User: What surface of the target, a cupin domain-containing protein from Pseudomonadota, does this minibinder cover?

Target: MITDKFQYLEPDFSTKSSLTSLKQYLKDRIEYFHGMRSAIRYGVGLALATSIIGSVHAEDATIRTIKPGSITLTPQMAGPSSAYVVGGAQQAGLYVITALYPAGVKSKPHVHPDQRIMTVISGTFYAGTGDKFDENKVQALEPGSILVIPPNTLHWGWAKDGDVVVEEVGIGPTGTHFPSTGAGQ

Starting binder: SKKEKEKEKKIKELEKLLKELDEAEKGIDELSKEAEDSGKEDELDELMMEANNGKNEVTIERNEVKAE

The predicted pose of the binder on its target:
Amino acid sequence: MITDKFQYLEPDFSTKSSLTSLKQYLKDRIEYFHGMRSAIRYGVGLALATSIIGSVHAEDATIRTIKPGSITLTPQMAGPSSAYVVGGAQQAGLYVITALYPAGVKSKPHVHPDQRIMTVISGTFYAGTGDKFDENKVQALEPGSILVIPPNTLHWGWAKDGDVVVEEVGIGPTGTHFPSTGAGQ
Amino acid sequence: SKKEKEKEKKIKELEKLLKELDEAEKGIDELSKEAEDSGKEDELDELMMEANNGKNEVTIERNEVKAE
């Protein structure tokens, strides 16, 4: 009687059966994107890569330039909006994340499994530690400030005085985990 | 040209993926509204973060392909 929990192959966003299905759907779509991005950037067609990633000259010996204007982050108020502009959470090696905190936004207290270096690019970043927001226990960091965040250290950020852009660098694999969940990226 | 058609195909595929991630965001938002006492609020917030990150990354890649 319970064998048909999936109504159809398309996404099912209802509350009870959907959370697990939605997590798997996102994972599949993001993995698909990473494969496609690799094929686009290194000149190996996705169709060609389905059997073997060729030994093509993935790097054409040129410096890759990523200008600020090419980084499009859609603002959100529930937390910072971010993207990996170099590497990715599941990849070994260097990664670079750009994140936007719109005015007033706070991140939830979170940890990373690795050390992360954050640089304030614009605006004033209010940095907090611990598992709860405390507006009296924040450090104001101006553009150019560098925050060295040790592994598994609870921290959060706040765009108290206006929009903030930060850049985060580290060596993957990495992820972001909230205190009551173990299923981070 | 053949290169231009391949570029257009890449852009179309990235735009399709962007729509799929946008629908996933809407689904996560609806789940968050329905999950008032589920104990899953942090997990749903993490999932929303993942969806938003994915959309941003797809958008950046599409823009880079367009600029080639």
């Amino acid at each position: 009687m319970i064998t048909d929990k999936f109504q159809y192959l398309e996404p099912d966003f209802s509350t009870k059966s959907s959370l697990t299905s939605l997590k798997q759907y996102l994972k599949d779509r993001i993995e698909y994107f990473h494969g496609m991005r690799s094929a686009i950037r290194y000149g190996v067609g996705l169709a060609l890569a389905t059997s073997i990633i060729g030994s093509v000259h993935a790097e054409d010996a040129t410096i890759r330039t990523i200008k600020p204007g090419s980084i499009t982050l859609t603002p959100q108020m529930a937390g910072p909006s971010s993207a990996y502009v170099v590497g990715g959470a599941q990849q070994a090696g260097l990664y670079v994340i750009t994140a936007l905190y719109p005015a007033g936004v706070k991140s939830k207290p979170h940890v990373h499994p690795d050390q992360r270096i954050m640089t304030v690019i614009s605006g004033t970043f209010y940095a907090g530690t611990g598992d709860k927001f405390d507006e009296n226990k924040v450090q104001a960091l101006e553009p150019g400030s560098i925050l060295v965040i040790p592994p598994n250290t609870l921290h959060w950020g706040w765009a108290k005085d206006g929009d903030v852009v930060v850049e985060e660098v580290g060596i993957g694999p990495t992820g972001t985990h909230f205190p009551s969940t173990g299923a981070g990226q | 040209s053949k290169k231009e058609k391949e570029k257009e195909k890449k852009i179309k595929e990235l735009e399709k993926l962007l729509k799929e991630l946008d629908e996933a965001e809407k689904g996560i938002d609806e789940l968050s509204k329905e999950a008032e006492d589920s104990g899953k609020e942090d997990e749903l917030d993490e999932l929303m973060m993942e969806a938003n990150n994915g959309k941003n990354e797809v958008t950046i890649e599409r823009n880079e392909v367009k600029a080639e």

Expert: Its two helices cover a helical stretch of the target from Ser18 to Arg41, along with loop and strand residues from Ile71 to Tyr84, Lys108, and a loop around Phe178. All structures here are computed models, and every binding outcome is a prediction drawn from them.

User: Does the E20N variant bind less well than the starting design?

Expert: Yes, it is predicted to bind less well. Glu20, in the binder's first helix, forms a salt bridge with target Arg29. The shorter, neutral asparagine keeps no steady contact, and the pose shifts, probably because it cannot reach the arginine.

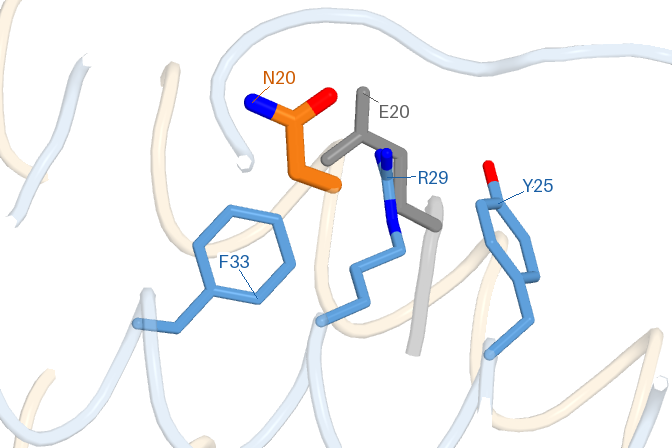
E20N near target Tyr25, Arg29 and Phe33, with the old side chain gray, the new one orange and target residues blue. Throughout, dashed lines are the polar contacts of just the one model drawn; only those that persist from model to model count as bonds in the text.

User: Should E50D/N56K go into affinity maturation?

Expert: No; it is predicted to undermine binding severely, and no reliable pose emerges. In the second helix, binder Glu50 only grazes the target, whereas Asn56 hydrogen-bonds to target Ser81 and the backbone of Thr74 and Ser82. Lysine probably fits that network poorly, though neither mutation is tested alone.

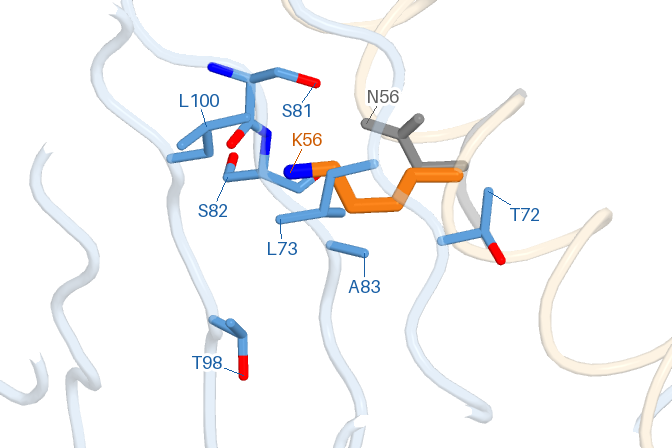
N56K overlaid on the earlier pose, near target Leu73, Ser81 and Ser82.

User: Is binding lower or higher after D42R?

Expert: Lower, in the model. Binder Asp42 pairs with target Lys108 and hydrogen-bonds to Ser180. Arginine keeps neither contact and the pose shifts, plausibly because its positive charge repels the lysine.

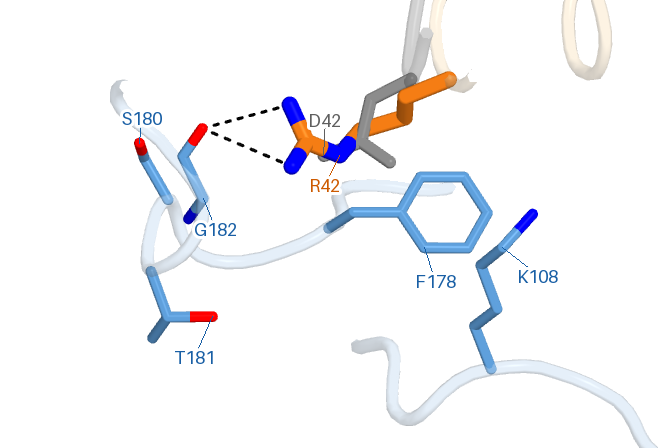
D42R near target Lys108, Phe178 and Ser180.

User: Does G27V bind less well than the current lead?

Expert: No, it is expected to bind about as well. Binder Gly27 brushes target Phe13 and Leu22. Valine rests against Phe13, but binder Asp42 loses its bond to target Ser180, perhaps offsetting that. The starting design remains the lead.

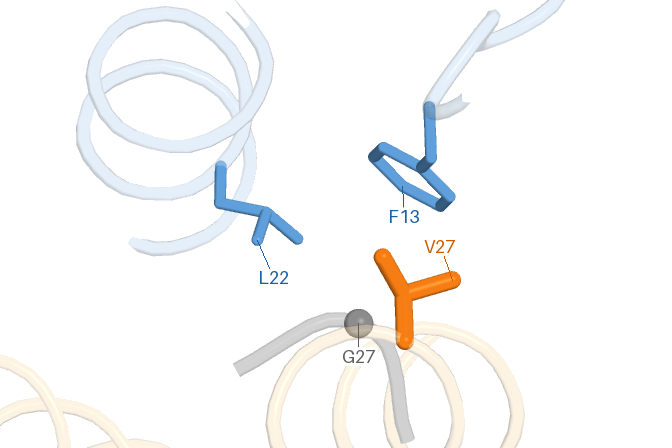
G27V beside target Phe13 and Leu22.

User: Is E23I worth taking into maturation?

Expert: No; predicted binding falls sharply, with no dependable pose. Binder Glu23 only skims target Phe13, so its contacts don't explain the drop.

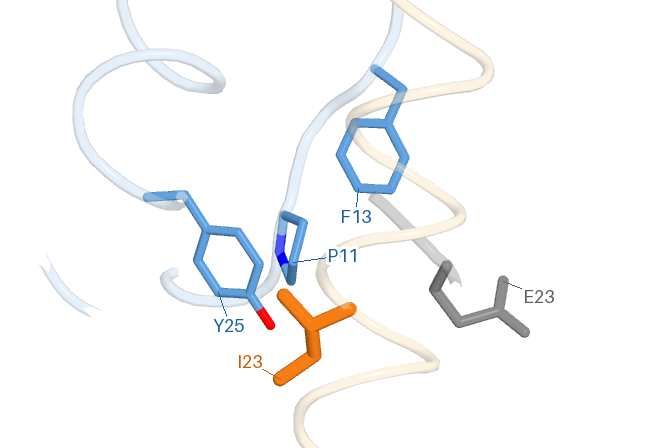
E23I overlaid on the earlier pose, near target Pro11, Phe13 and Tyr25.

User: Does binding go down or up with E43D?

Expert: Up, by prediction. Binder Glu43 forms a salt bridge with target Lys23. Aspartate gives that up and lies against target Leu19, while neighbouring binder Asp42 gains contact with target Phe178. The shorter side chain may let this end of the second helix sit more snugly. E43D joins the lead.

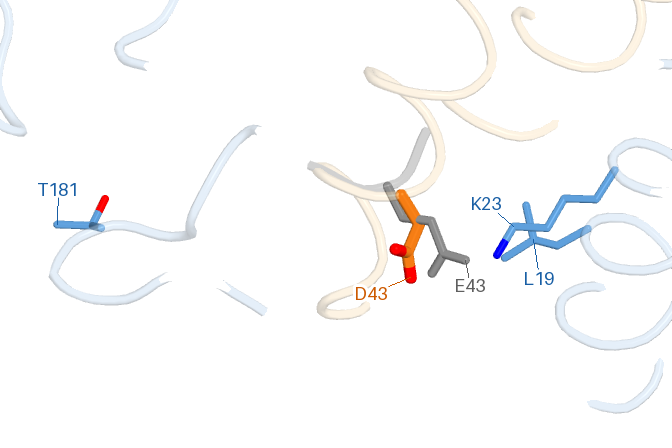
E43D near target Leu19, Lys23 and Thr181.

User: Does adding E61F make it bind less well?

Expert: No, it is predicted to bind better. Binder Glu61 lies against target Phe33 and Arg37 and forms a salt bridge with Arg41. Phenylalanine touches all three and adds Ile40. A ring probably suits this patch of hydrophobic residues and long arginine stems better than a charge does. E61F is carried forward.

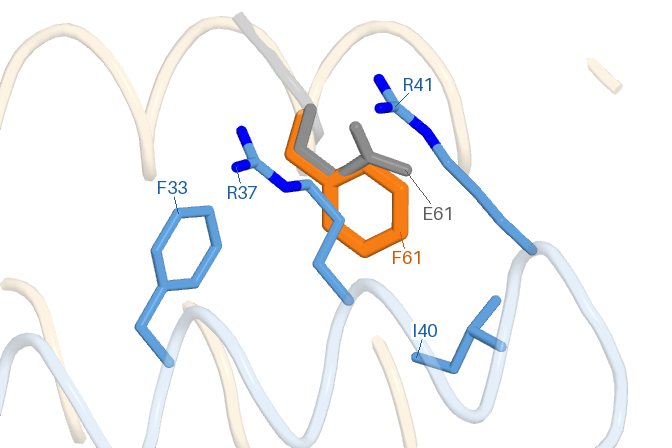
E61F among target Phe33, Arg37, Ile40 and Arg41.

User: Should L17W go into maturation?

Expert: No; it looks very damaging to modelled binding. Binder Leu17 rests on target Arg29 and Phe33. Tryptophan also reaches Tyr32 and Met36, but binder Glu13 loses its hydrogen bond to target Tyr32, and binder Ala24 leaves target Tyr25. The bulky ring may prop the first helix away.

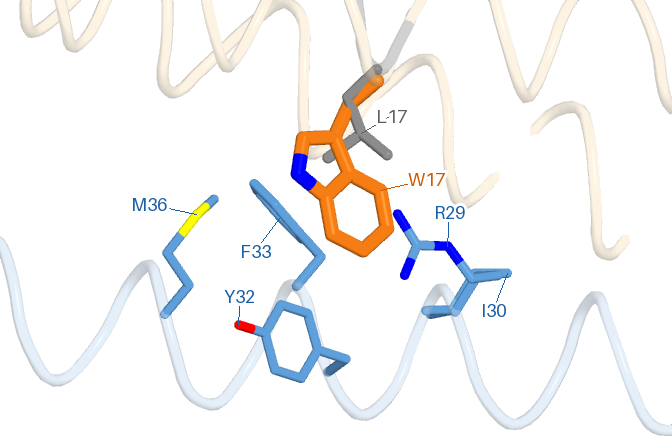
L17W near target Arg29, Tyr32, Phe33 and Met36.

User: Is binding lower or higher after I28K/F61W?

Expert: Much lower, as computed. Binder Ile28 lightly touches target Leu22 and Leu26, while lysine makes no lasting contact. At binder position 61, tryptophan trades target Arg41 for Met36. A charge near the leucines or an oversized ring could be responsible.

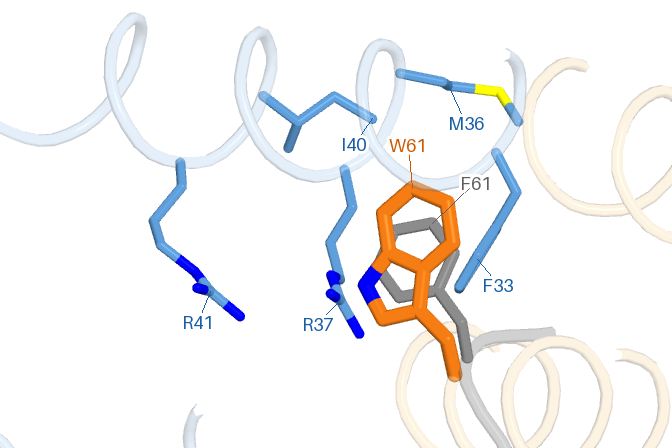
F61W among target Phe33, Met36, Arg37, Ile40 and Arg41.

User: Does V58T bind less well than the current lead?

Expert: Yes, far less well in the prediction. Binder Val58 and its replacement both touch target Phe33, but the pose shifts. Threonine swaps a methyl for a hydroxyl, which is probably costly to bury against that ring.

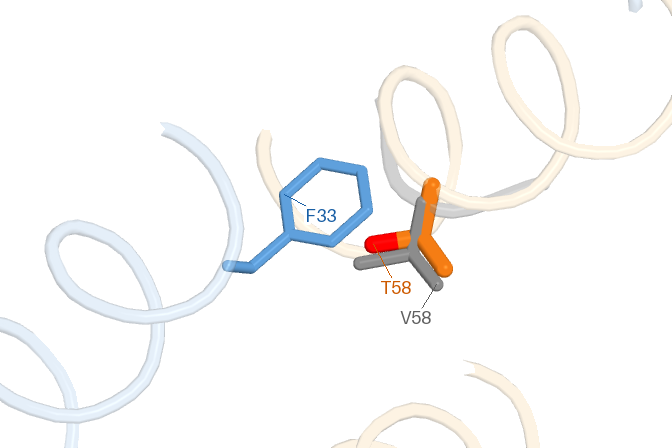
V58T beside target Phe33.

User: Would E34L be one to keep for maturation?

Expert: No; it is predicted to weaken binding greatly, and the binder takes a different pose. Neither residue at binder position 34 contacts the target consistently, so the contacts leave this unexplained.

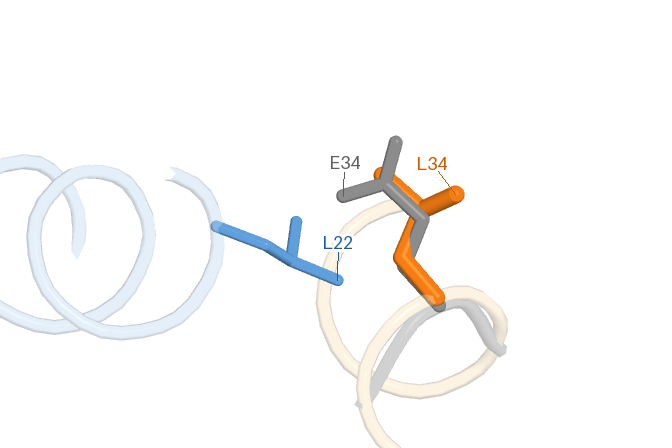
E34L near target Leu22, with the old binder overlaid on the new pose.

User: Which way does binding move with G27V/E46P?

Expert: Far lower, in the model. Binder Val27 finds no steady contact, while Pro46 touches target Phe178 as Glu46 does. The pose shifts, and the first helix loses packing against target Ser18, Tyr25 and Arg29. Since G27V alone is neutral in an earlier lead, the likelier cause is proline distorting the second helix.

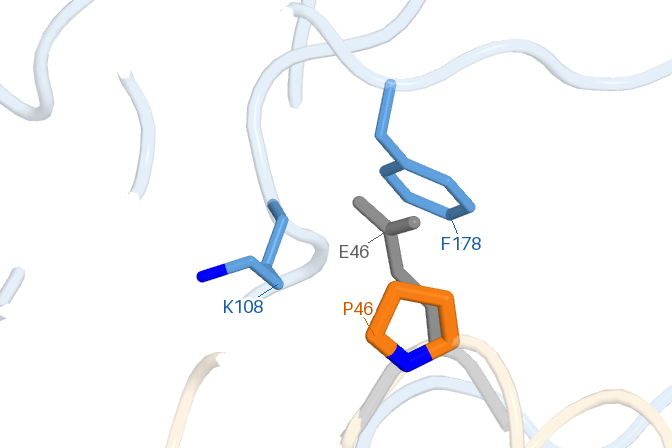
E46P near target Lys108 and Phe178, with the old binder overlaid on the new pose.

User: Does E46L/N52Q bind less well?

Expert: Yes, predicted binding is much weaker. Binder Leu46 keeps contact with target Phe178 and adds Lys108. Binder Gln52 still touches target Gln76 but loses Asn52's hydrogen bonds to Ser81 and the Thr74 backbone. Binder Asn56 also lets go of target Ser81. That disrupted network may be the cause, though the mutations aren't separated.

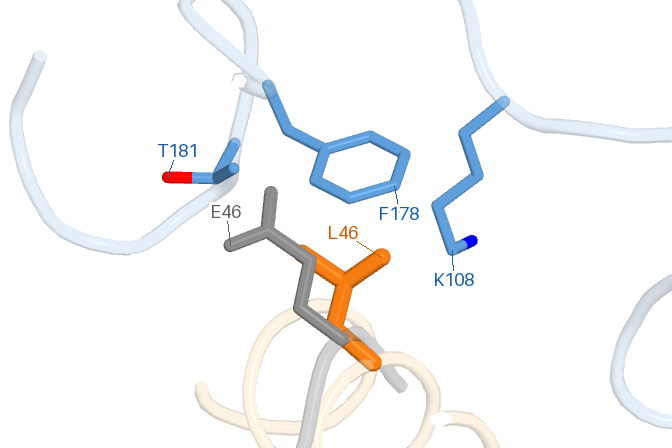
E46L near target Lys108, Phe178 and Thr181.

User: Should L21Y/S38P go into maturation?

Expert: Yes; it is predicted to boost binding. Binder Leu21 only grazes target Leu26 and Arg29, whereas tyrosine settles against both and Ile30, apparently filling spare room. Binder Ser38 has no steady contact, but Pro38 makes a backbone hydrogen bond to target Ser180. Proline is often tolerated near the start of a helix. Either could supply the gain, and both join the lead.

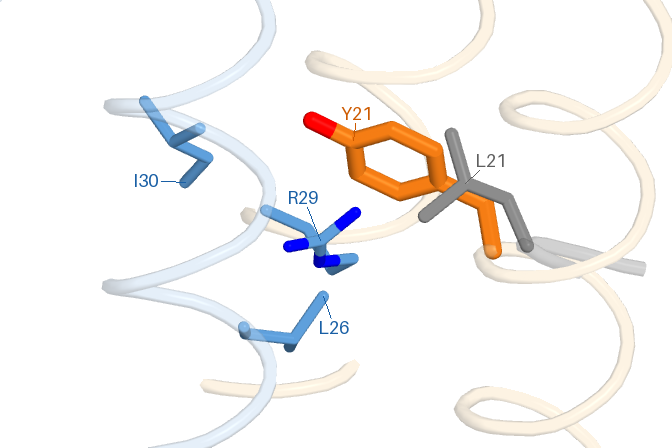
L21Y against target Leu26, Arg29 and Ile30.

User: Is binding lower or higher after L14M/E20Q?

Expert: Neither; the prediction is essentially the same, so the lead stays. Binder Met14 covers target Phe33 and Met36 as leucine does. Binder Gln20 replaces the salt bridge to target Arg29 with a hydrogen bond and also touches Tyr25. Set beside E20N, this suggests reach matters more than charge there.

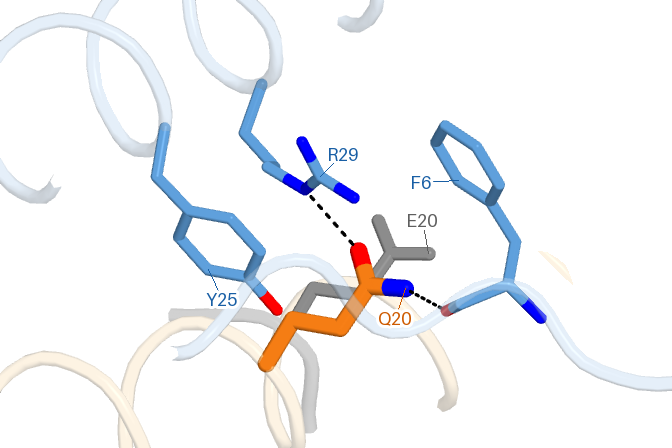
E20Q near target Phe6, Tyr25 and Arg29.

User: Does L14I/D43W bind less well than the current lead?

Expert: Yes, it is expected to bind far less well. Unlike Leu14, binder Ile14 misses target Phe33 and hardly reaches Met36. Binder Trp43 keeps target Leu19 and adds Lys23, while binder Tyr21 loses target Ile30. Poorer packing at 14 or crowding at 43 could each explain it.

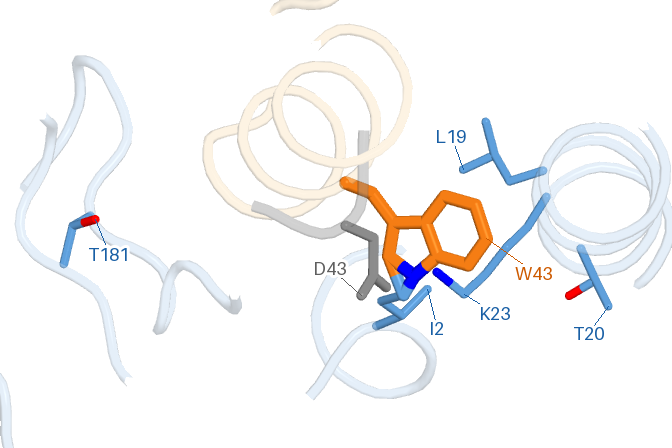
D43W near target Leu19, Lys23 and Thr181.

User: Does K9E/E20Q belong in maturation?

Expert: It's optional; predicted binding seems unaffected, and the lead is unchanged. Binder position 9 has no steady target contact with either charge, and Gln20 again hydrogen-bonds to target Arg29 and touches Tyr25.

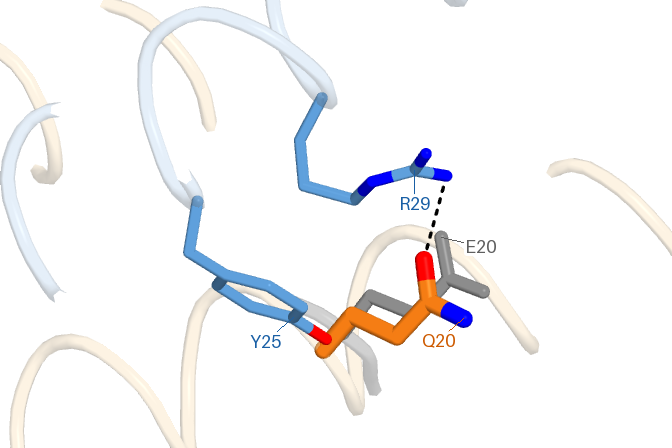
E20Q beside target Tyr25 and Arg29.

User: Which design comes out best, and what does this target want?

Expert: The lead from round 14, carrying L21Y/S38P/E43D/E61F. It is predicted to bind far better than the start, with a confidently modelled interface.

Final binder: SKKEKEKEKKIKELEKLLKEYDEAEKGIDELSKEAEDPGKEDDLDELMMEANNGKNEVTIFRNEVKAE

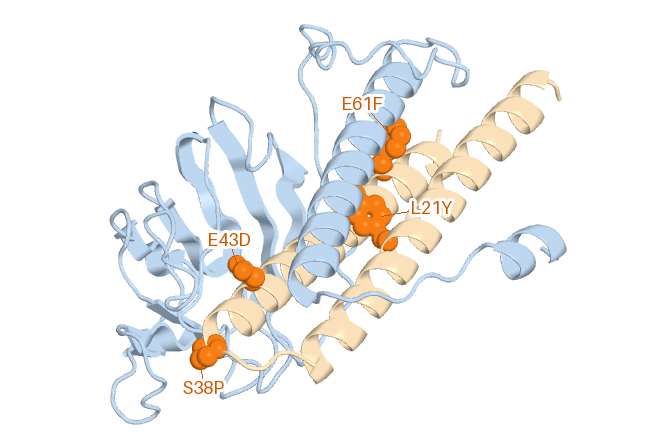
The final complex, with the target pale blue, the binder pale orange and side chains that differ from the start as orange spheres.

The predictions favor well-fitted nonpolar side chains around target Phe33: leucine or methionine at binder position 14, leucine at 17, valine at 58 and phenylalanine at 61. They also favor binder Tyr21 against target Leu26 and Ile30, tested only together with Pro38.

On the polar side, they favor glutamate or glutamine at binder position 20 to reach target Arg29, aspartate at 42 facing target Lys108, and a short aspartate at 43 beside target Leu19. Binder Glu46, by target Phe178, and Asn52 and Asn56, by target Gln76 and Ser81, look worth keeping, though each is changed only in paired mutations.

The models argue against tryptophan at binder position 17, a hydroxyl at 58, a positive charge at 42 and, less certainly, a mid-helix proline at 46. They also disfavor swapping binder Glu23 or Glu34 for hydrophobic residues, even though neither makes much contact with the target.